FlgB is a rod protein of the flagellar basal body, and the target here came from Sulfobacillus.

Target sequence: MDLFNNLTDTVIVTTLNLSRQQELYIANNLANYDTPGYKAQSLSFQSQLQAALNQGPQAVAQVTGTVTTLPGAIFNNGNSVDLTAQMASLAKAQLLYETAVQAFNAKVTAIKTVTEEKPQ

The starting binder was an antibody Fv: VH: EVQLVESGGGLVQPGRSLRLSCTASGFKFKIYRMSWVRQAPGKGLEWVAEIRGFAKGGHTEYAESVKGRFTISRDDSKSIVYLQMNSLRTEDTALYYCTRDNGPGLRSYYYPFSEFAVWGKGTTVTVSS VL: DIQMTQSPSSVSASVGDRVTITCRASQSINYFLNWYQQKPGKAPKLLIYAAILLESGVPSRFSGSGSGTDFTLTISSLQPEDFASYFCQQYNGYTTTFGGGTKVEME

Folding the sequences together gives this model.
Amino acid sequence: MDLFNNLTDTVIVTTLNLSRQQELYIANNLANYDTPGYKAQSLSFQSQLQAALNQGPQAVAQVTGTVTTLPGAIFNNGNSVDLTAQMASLAKAQLLYETAVQAFNAKVTAIKTVTEEKPQ
Amino acid sequence: EVQLVESGGGLVQPGRSLRLSCTASGFKFKIYRMSWVRQAPGKGLEWVAEIRGFAKGGHTEYAESVKGRFTISRDDSKSIVYLQMNSLRTEDTALYYCTRDNGPGLRSYYYPFSEFAVWGKGTTVTVSS
Amino acid sequence: DIQMTQSPSSVSASVGDRVTITCRASQSINYFLNWYQQKPGKAPKLLIYAAILLESGVPSRFSGSGSGTDFTLTISSLQPEDFASYFCQQYNGYTTTFGGGTKVEME
Repeated sequence: MDLFNNLTDTVIVTTLNLSRQQELYIANNLANYDTPGYKAQSLSFQSQLQAALNQGPQAVAQVTGTVTTLPGAIFNNGNSVDLTAQMASLAKAQLLYETAVQAFNAKVTAIKTVTEEKPQ
Repeated sequence: EVQLVESGGGLVQPGRSLRLSCTASGFKFKIYRMSWVRQAPGKGLEWVAEIRGFAKGGHTEYAESVKGRFTISRDDSKSIVYLQMNSLRTEDTALYYCTRDNGPGLRSYYYPFSEFAVWGKGTTVTVSS
Repeated sequence: DIQMTQSPSSVSASVGDRVTITCRASQSINYFLNWYQQKPGKAPKLLIYAAILLESGVPSRFSGSGSGTDFTLTISSLQPEDFASYFCQQYNGYTTTFGGGTKVEME
């Protein structure tokens, strides 16, 4: 088994999955922006992923992240959704997702360049 | 409990129309992309149509085999997905499943992670003269 | 549409056997491939998503590998409950397509 390819592929795929799950939490928060008593939640995974890199591809594949209640202001109706913060978090999650997609494309392009005589 | 319950199937003649419904419960319906997948008797699976959640104008996509004849829609207030099937053909005969994927509906129409983790039991459509 | 070629169409195997099922895409689909199990009279069940990630509750004897155009589902030691049909699904782009299926049968 090629450990380098296995780890790299697993990191890309895990990042794609976790950034998508971050969007799900953001979507839930946005859907409840005016729901009395609703507390916004977020998914974070970067520290878990970083620790898992030291343990190998199986550990990376098992990273599920940590869900926390956001510490934003509590409005009079008990809701803690900050629309501006949620839209910013959405943009960051989308950027991370696209970055992971581009990492896969770059890997495929590099392999083709090394193994083929044709121009890119 | 997360559930999808399909209804509206039946026996119809070719050229006629039928509307399927899928009632969802146990989750925040409006944020999820929903799909219809069909399976002809003794055959494999065929994706039919999808509809995005409340993001980006309710984008829909269709399999080439049904484009122009079928319309997917949703009513978020009732948590229902519909499949309007017009100009039915004998090859449309199948068990029709409603599915929810795990992806949110907030992303652009290029959402490559679309796994169907929740399925209904299906509703049978038979198109026969 | 992206064509998915799944092989074999059926395989006869015994409990304890290693079973390998392949899907080939007509063009690169990155990691955007899922594997499903379907037992007669039941809805499909998701096993593997993103080509290699195991769905929660799925036994570790199931594994997925591959990227780009060639993908493999492996059952390392077949169990009695694993006799079923298996389908791959691609979703790279606006549409999604399934492979033709592989029926795993008792020898």

The site lay on the target's helices, roughly D9 to N32 and L90 to K107, where nonpolar side chains were interspersed with polar and charged ones. Numbering is sequential along each chain. All structures and outcomes below were computed, and no affinity was measured. Each candidate was made from the best design so far, called the parent.

## Candidate 1

Heavy K30L/E115Q replaced a lysine resting on target A31 and a glutamate salt-bridged to target R20. With these mutations, predicted engagement was impaired. No reliable pose emerged, but losing the charge opposite the arginine was a plausible cause.

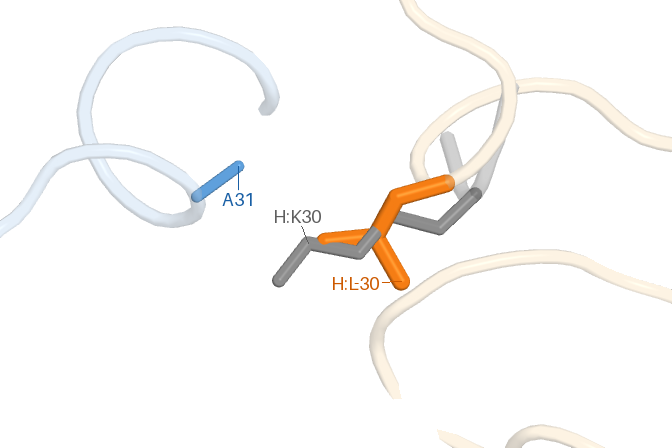
Heavy K30L beside target A31, with the old side chain gray, the new one orange and the target blue. These views use one predicted model apiece and draw its polar contacts as dashes; the text follows the consensus of the predictions, so the two can differ.

## Candidate 2

Heavy Y111W/light L53N changed a tyrosine grazing target R20 and Y97 and a leucine packed against target V13, N17 and A61. Next to the parent, this candidate was predicted to bind worse. Its placement was uncertain, though polar asparagine may have covered the valine poorly.

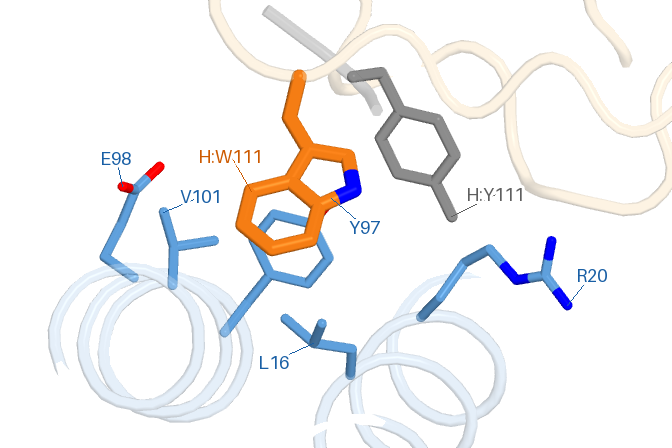
Heavy Y111W, overlaid on the parent's pose, with target L16, R20, Y97, E98 and V101.

## Candidate 3

Heavy K30R/light S28Y altered the lysine on target A31 and a serine just reaching target F104. Introducing them gave looser modelled binding. Both side chains grew, but without a dependable pose, the contacts could not explain the result.

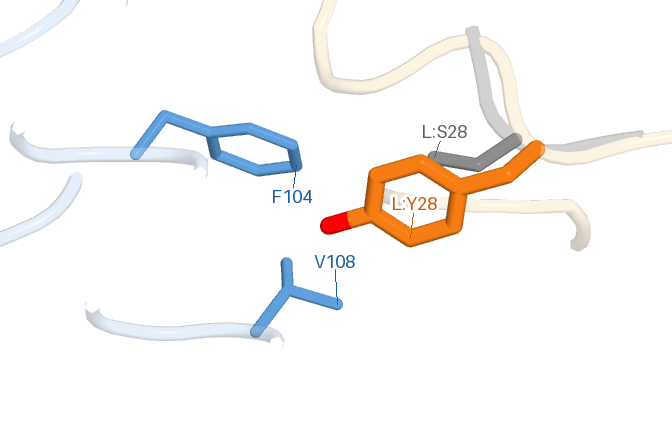
Light S28Y, overlaid on the parent's pose, with target F104 and V108.

## Candidate 4

Heavy K28H/N102E replaced another lysine on target A31 and an asparagine brushing target R20 and L24. The Fv ended up a weaker predicted binder. It could not be placed reliably, so whether the new glutamate reached the arginine was unknown.

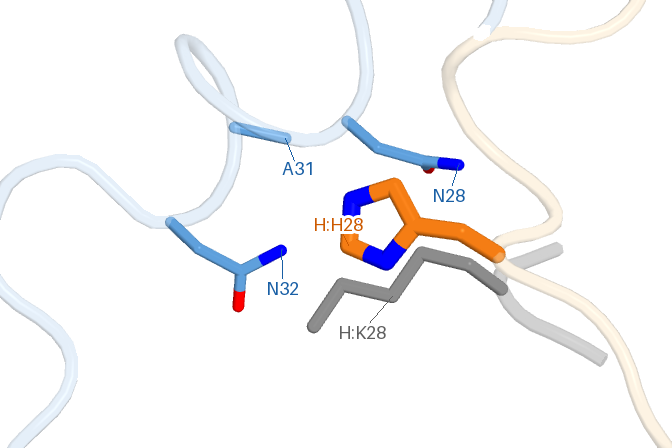
Heavy K28H with target N28, A31 and N32.

## Candidate 5

Heavy G103Q/F113S changed a glycine at the edge of target R20 and a phenylalanine lying against target L16, N17 and R20. Engagement was predicted to suffer. The new contacts were unresolved, but serine probably could not fill the space left by the ring.

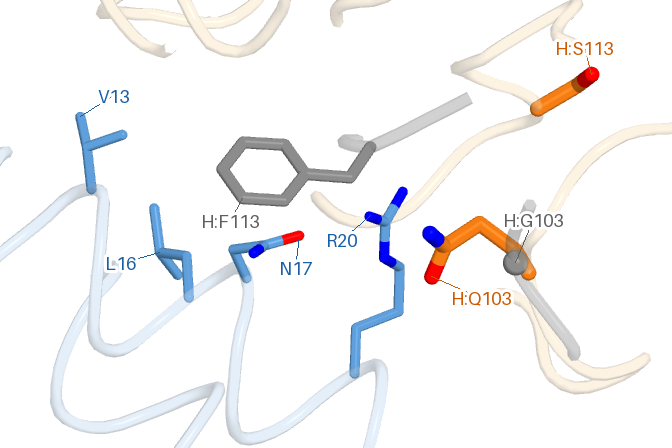
Heavy G103Q/F113S, overlaid on the parent's pose, with target V13, L16, N17 and R20.

## Candidate 6

Heavy Y32L/light N30T replaced a tyrosine skimming target L24 and an asparagine against target F104. Compared with the parent, computed binding was worse. There was no trustworthy pose to show which mutation mattered.

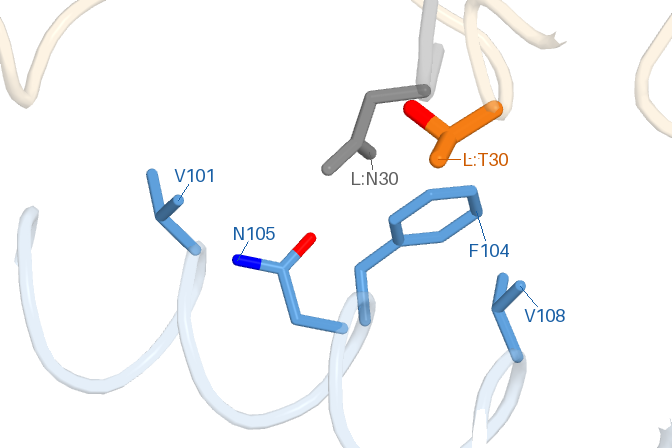
Light N30T, overlaid on the parent's pose, with target V101, F104, N105 and V108.

## Candidate 7

Heavy N102W/P104W changed the asparagine near target R20 and L24 and a proline seated on target R20, E23 and L24. Looser binding was predicted. The pose was uncertain, and two bulky rings, with the loss of proline's rigidity, may have distorted CDR-H3.

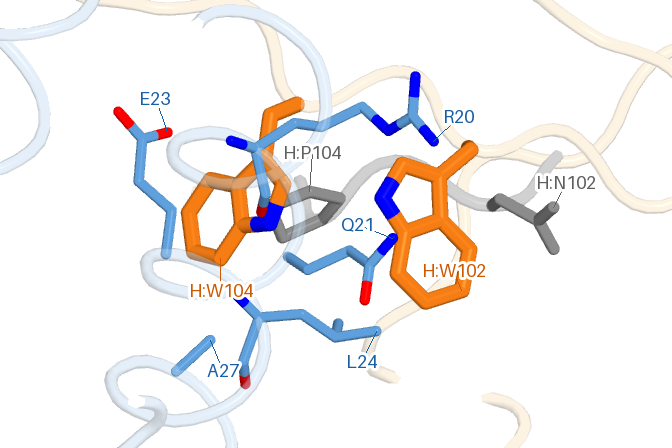
Heavy N102W/P104W with target R20, Q21, E23, L24 and A27.

## Candidate 8

Heavy E115M/light I52L replaced the glutamate paired with target R20 and an isoleucine on target T10 and V13. The swap left a weaker modelled binder with no settled pose. Methionine cannot form a salt bridge, which suggested the same cause as in candidate 1.

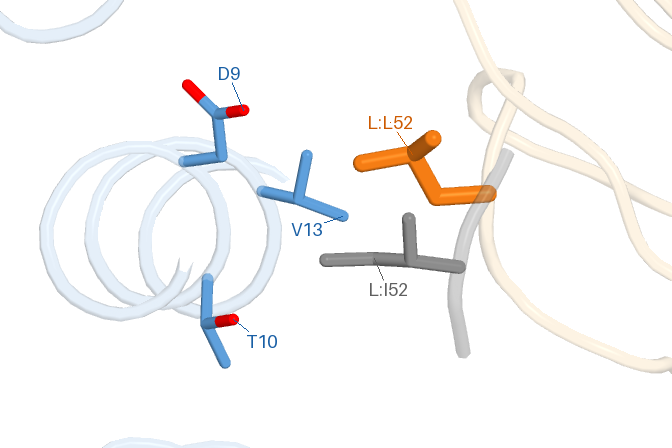
Light I52L with target D9, T10 and V13.

## Candidate 9

Heavy A55L enlarged a CDR-H2 alanine that had no consistent target contact. Predicted engagement was greatly enhanced, and this candidate became the parent.

The leucine packed against target A27 and L30, apparently reaching a nonpolar patch that alanine was too short to cover. Elsewhere, heavy F54 gained contact with target L30, heavy L106 with target E23, and heavy Y110 with target V101, suggesting that one added anchor helped seat neighboring loops.

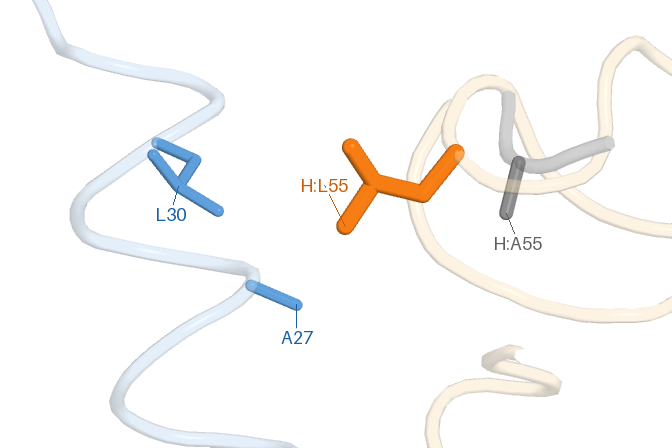
Heavy A55L with target A27 and L30.

## Candidate 10

Heavy Y111R/light N30R changed a tyrosine now without steady contact and the asparagine on target F104. Against the new parent, predicted binding was worse. Heavy R111 found no stable partner, light R30 only grazed target Q102, and heavy Y110 lost target V101. The arginines seemingly offered little in return for the lost packing.

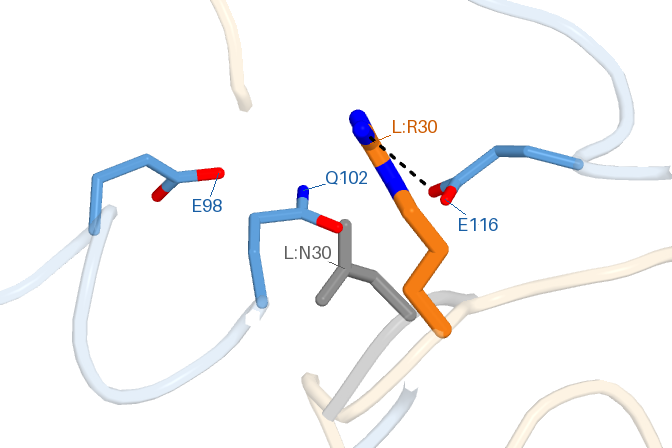
Light N30R with target E98, Q102 and E116, the parent overlaid on the candidate's pose.

## Candidate 11

Heavy K30L/E115L replaced the lysine on target A31 and the glutamate bridging to target R20. Introducing both gave far looser computed binding and no reliable pose. Every removal of this glutamate had accompanied a loss, implicating the salt bridge, although it was never mutated alone.

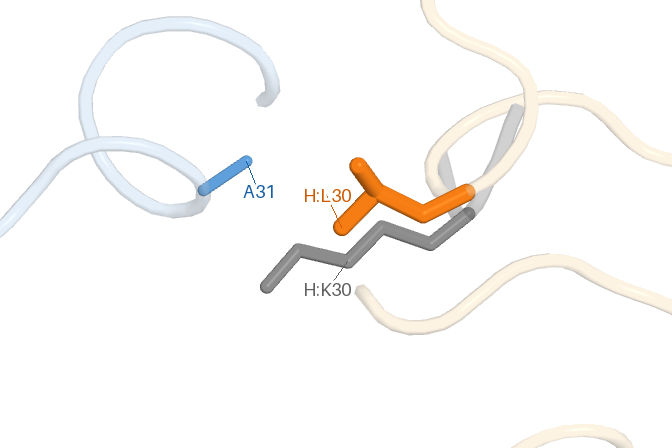
Heavy K30L, overlaid on the parent's pose, with target A31.

## Candidate 12

Heavy K30V/light N30L changed the residues resting on target A31 and F104, respectively. The result was a weaker predicted binder. The leucine kept its contact, but the valine scarcely reached target A31, perhaps being too short. Heavy Y110 also lost target V101, and light Y31 lost target I12.

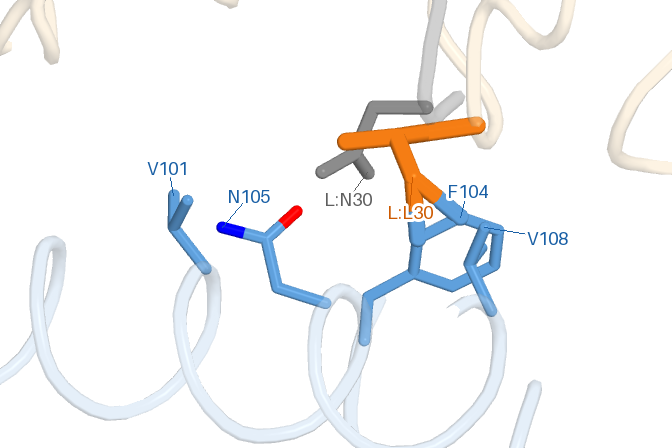
Light N30L with target V101, F104, N105 and V108.

## Candidate 13

Heavy Y110K/light N30S replaced a tyrosine on target E98 and V101 and the asparagine on target F104. Modelled engagement was enhanced, and both mutations joined heavy A55L in the parent.

The serine stayed against target F104, while the lysine made no steady contact and heavy Y111 took over target V101. Heavy N102 lost a backbone hydrogen bond to target R20, and heavy F113 lost target N17. These mixed changes did not clearly explain the gain.

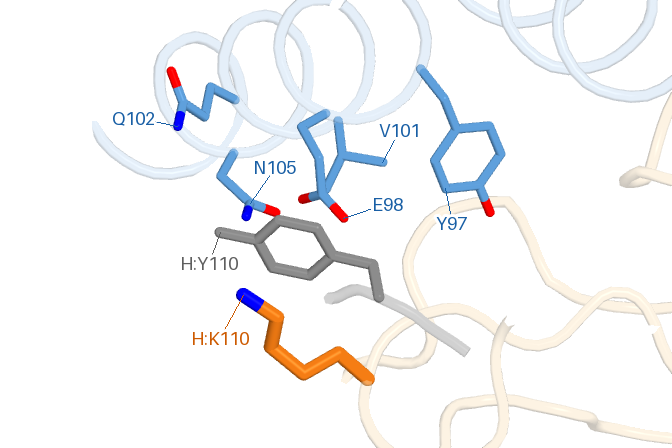
Heavy Y110K with target Y97, E98, V101, Q102 and N105.

## Candidate 14

Heavy G103S/Y109S changed a glycine grazing target R20 and L24 and a tyrosine with no regular partner. This candidate was expected to bind worse than the parent. Heavy S103 brushed target R20, and heavy S109 brushed target Y97 and E98. Heavy I31 gained target N28, and heavy L106 a backbone hydrogen bond to target Q94, so the contacts left the decline unexplained.

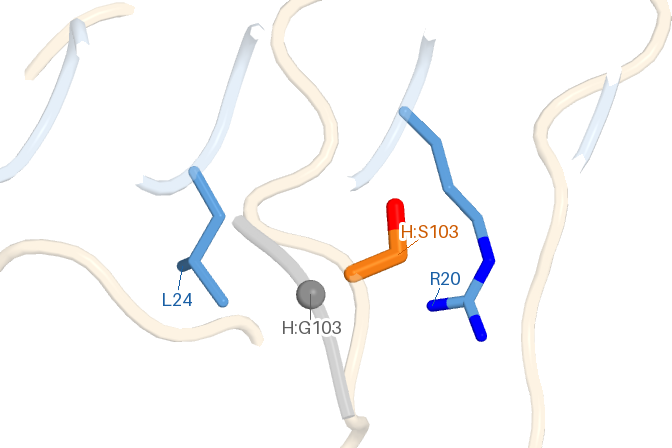
Heavy G103S with target R20 and L24.

## Candidate 15

Light Y49T/I52E replaced a framework tyrosine hydrogen-bonded to target N17 and the isoleucine on target V13. Predicted binding became much looser, with no dependable pose. Threonine was probably too short to keep the hydrogen bond, and glutamate would have put a charge against nonpolar surface.

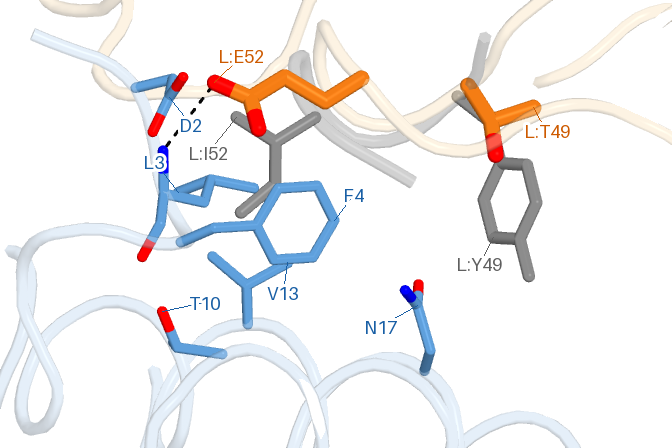
Light Y49T/I52E with target D2, L3, F4, T10, V13 and N17.

## Candidate 16

Heavy D101N/light L53Y changed an aspartate salt-bridged to target R20 in this parent and the leucine on target V13, N17 and A61. The Fv came out a weaker computed binder. The asparagine made no steady contact, while the tyrosine kept target V13 and N17. Light Y31 gained target L3, and heavy I31 lost target L24. The missing salt bridge was a likely contributor.

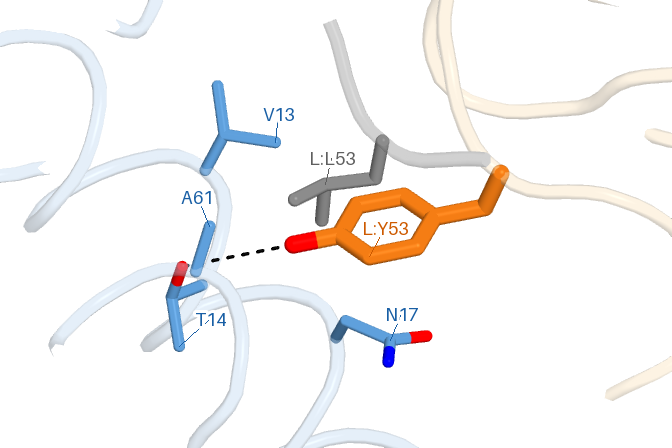
Light L53Y with target V13, T14, N17 and A61.

## Candidate 17

Heavy K110P/F113L replaced a lysine without a steady partner and the phenylalanine then lying on target R20 and Y97. Predicted engagement was enhanced, and both mutations were kept.

The proline also lacked steady contact. The leucine packed against target L16, N17, R20 and Y97, with a backbone hydrogen bond to the last. It may have fitted between the helices better than a flat ring while keeping bulk that serine lacked, though proline could also have helped by stiffening the loop.

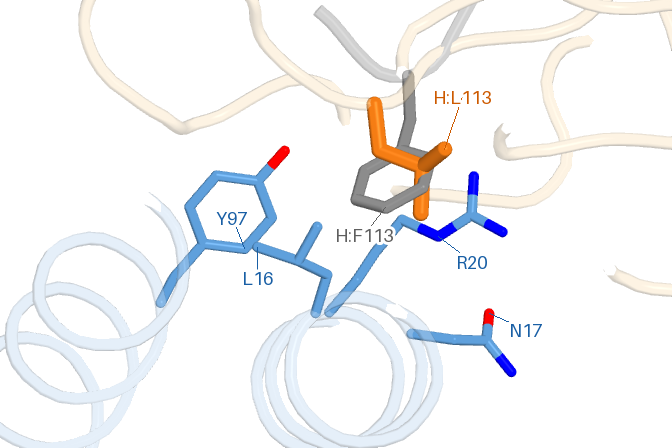
Heavy F113L with target L16, N17, R20 and Y97.

## The resulting design

Candidate 17 was the best overall: VH: EVQLVESGGGLVQPGRSLRLSCTASGFKFKIYRMSWVRQAPGKGLEWVAEIRGFLKGGHTEYAESVKGRFTISRDDSKSIVYLQMNSLRTEDTALYYCTRDNGPGLRSYPYPLSEFAVWGKGTTVTVSS VL: DIQMTQSPSSVSASVGDRVTITCRASQSISYFLNWYQQKPGKAPKLLIYAAILLESGVPSRFSGSGSGTDFTLTISSLQPEDFASYFCQQYNGYTTTFGGGTKVEME

It carried heavy A55L/Y110P/F113L and light N30S relative to the start and was predicted to bind far better, with a confidently modelled interface.

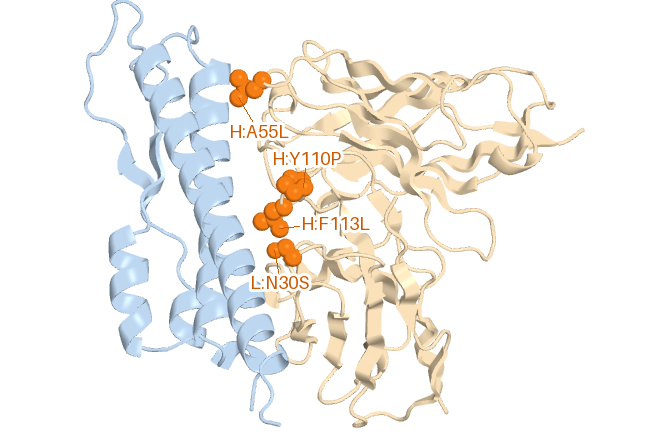
The whole final complex, with the target pale blue, the binder pale orange and side chains that differ from the start as orange spheres.

The predictions favored nonpolar coverage along the helices, most clearly leucine at heavy 55 against target A27 and L30, the only mutation tested alone. Leucine at heavy 113, between target L16 and Y97, and a small serine at light 30, against target F104, were each favored as part of a pair. Heavy 110 needed no steady contact.

They also favored keeping acidic heavy E115 and D101 near target R20, tyrosines at light 31 and 49 to hydrogen-bond with target D9 and N17, aliphatic light I52 and L53 over target V13, and lysine at heavy 30 beside target A31. On the evidence of paired mutations, the changes to avoid were neutralizing those acids, putting polar groups against target V13, shrinking heavy 113 or light 49 to a small polar residue, and crowding heavy 102 and 104 with large rings.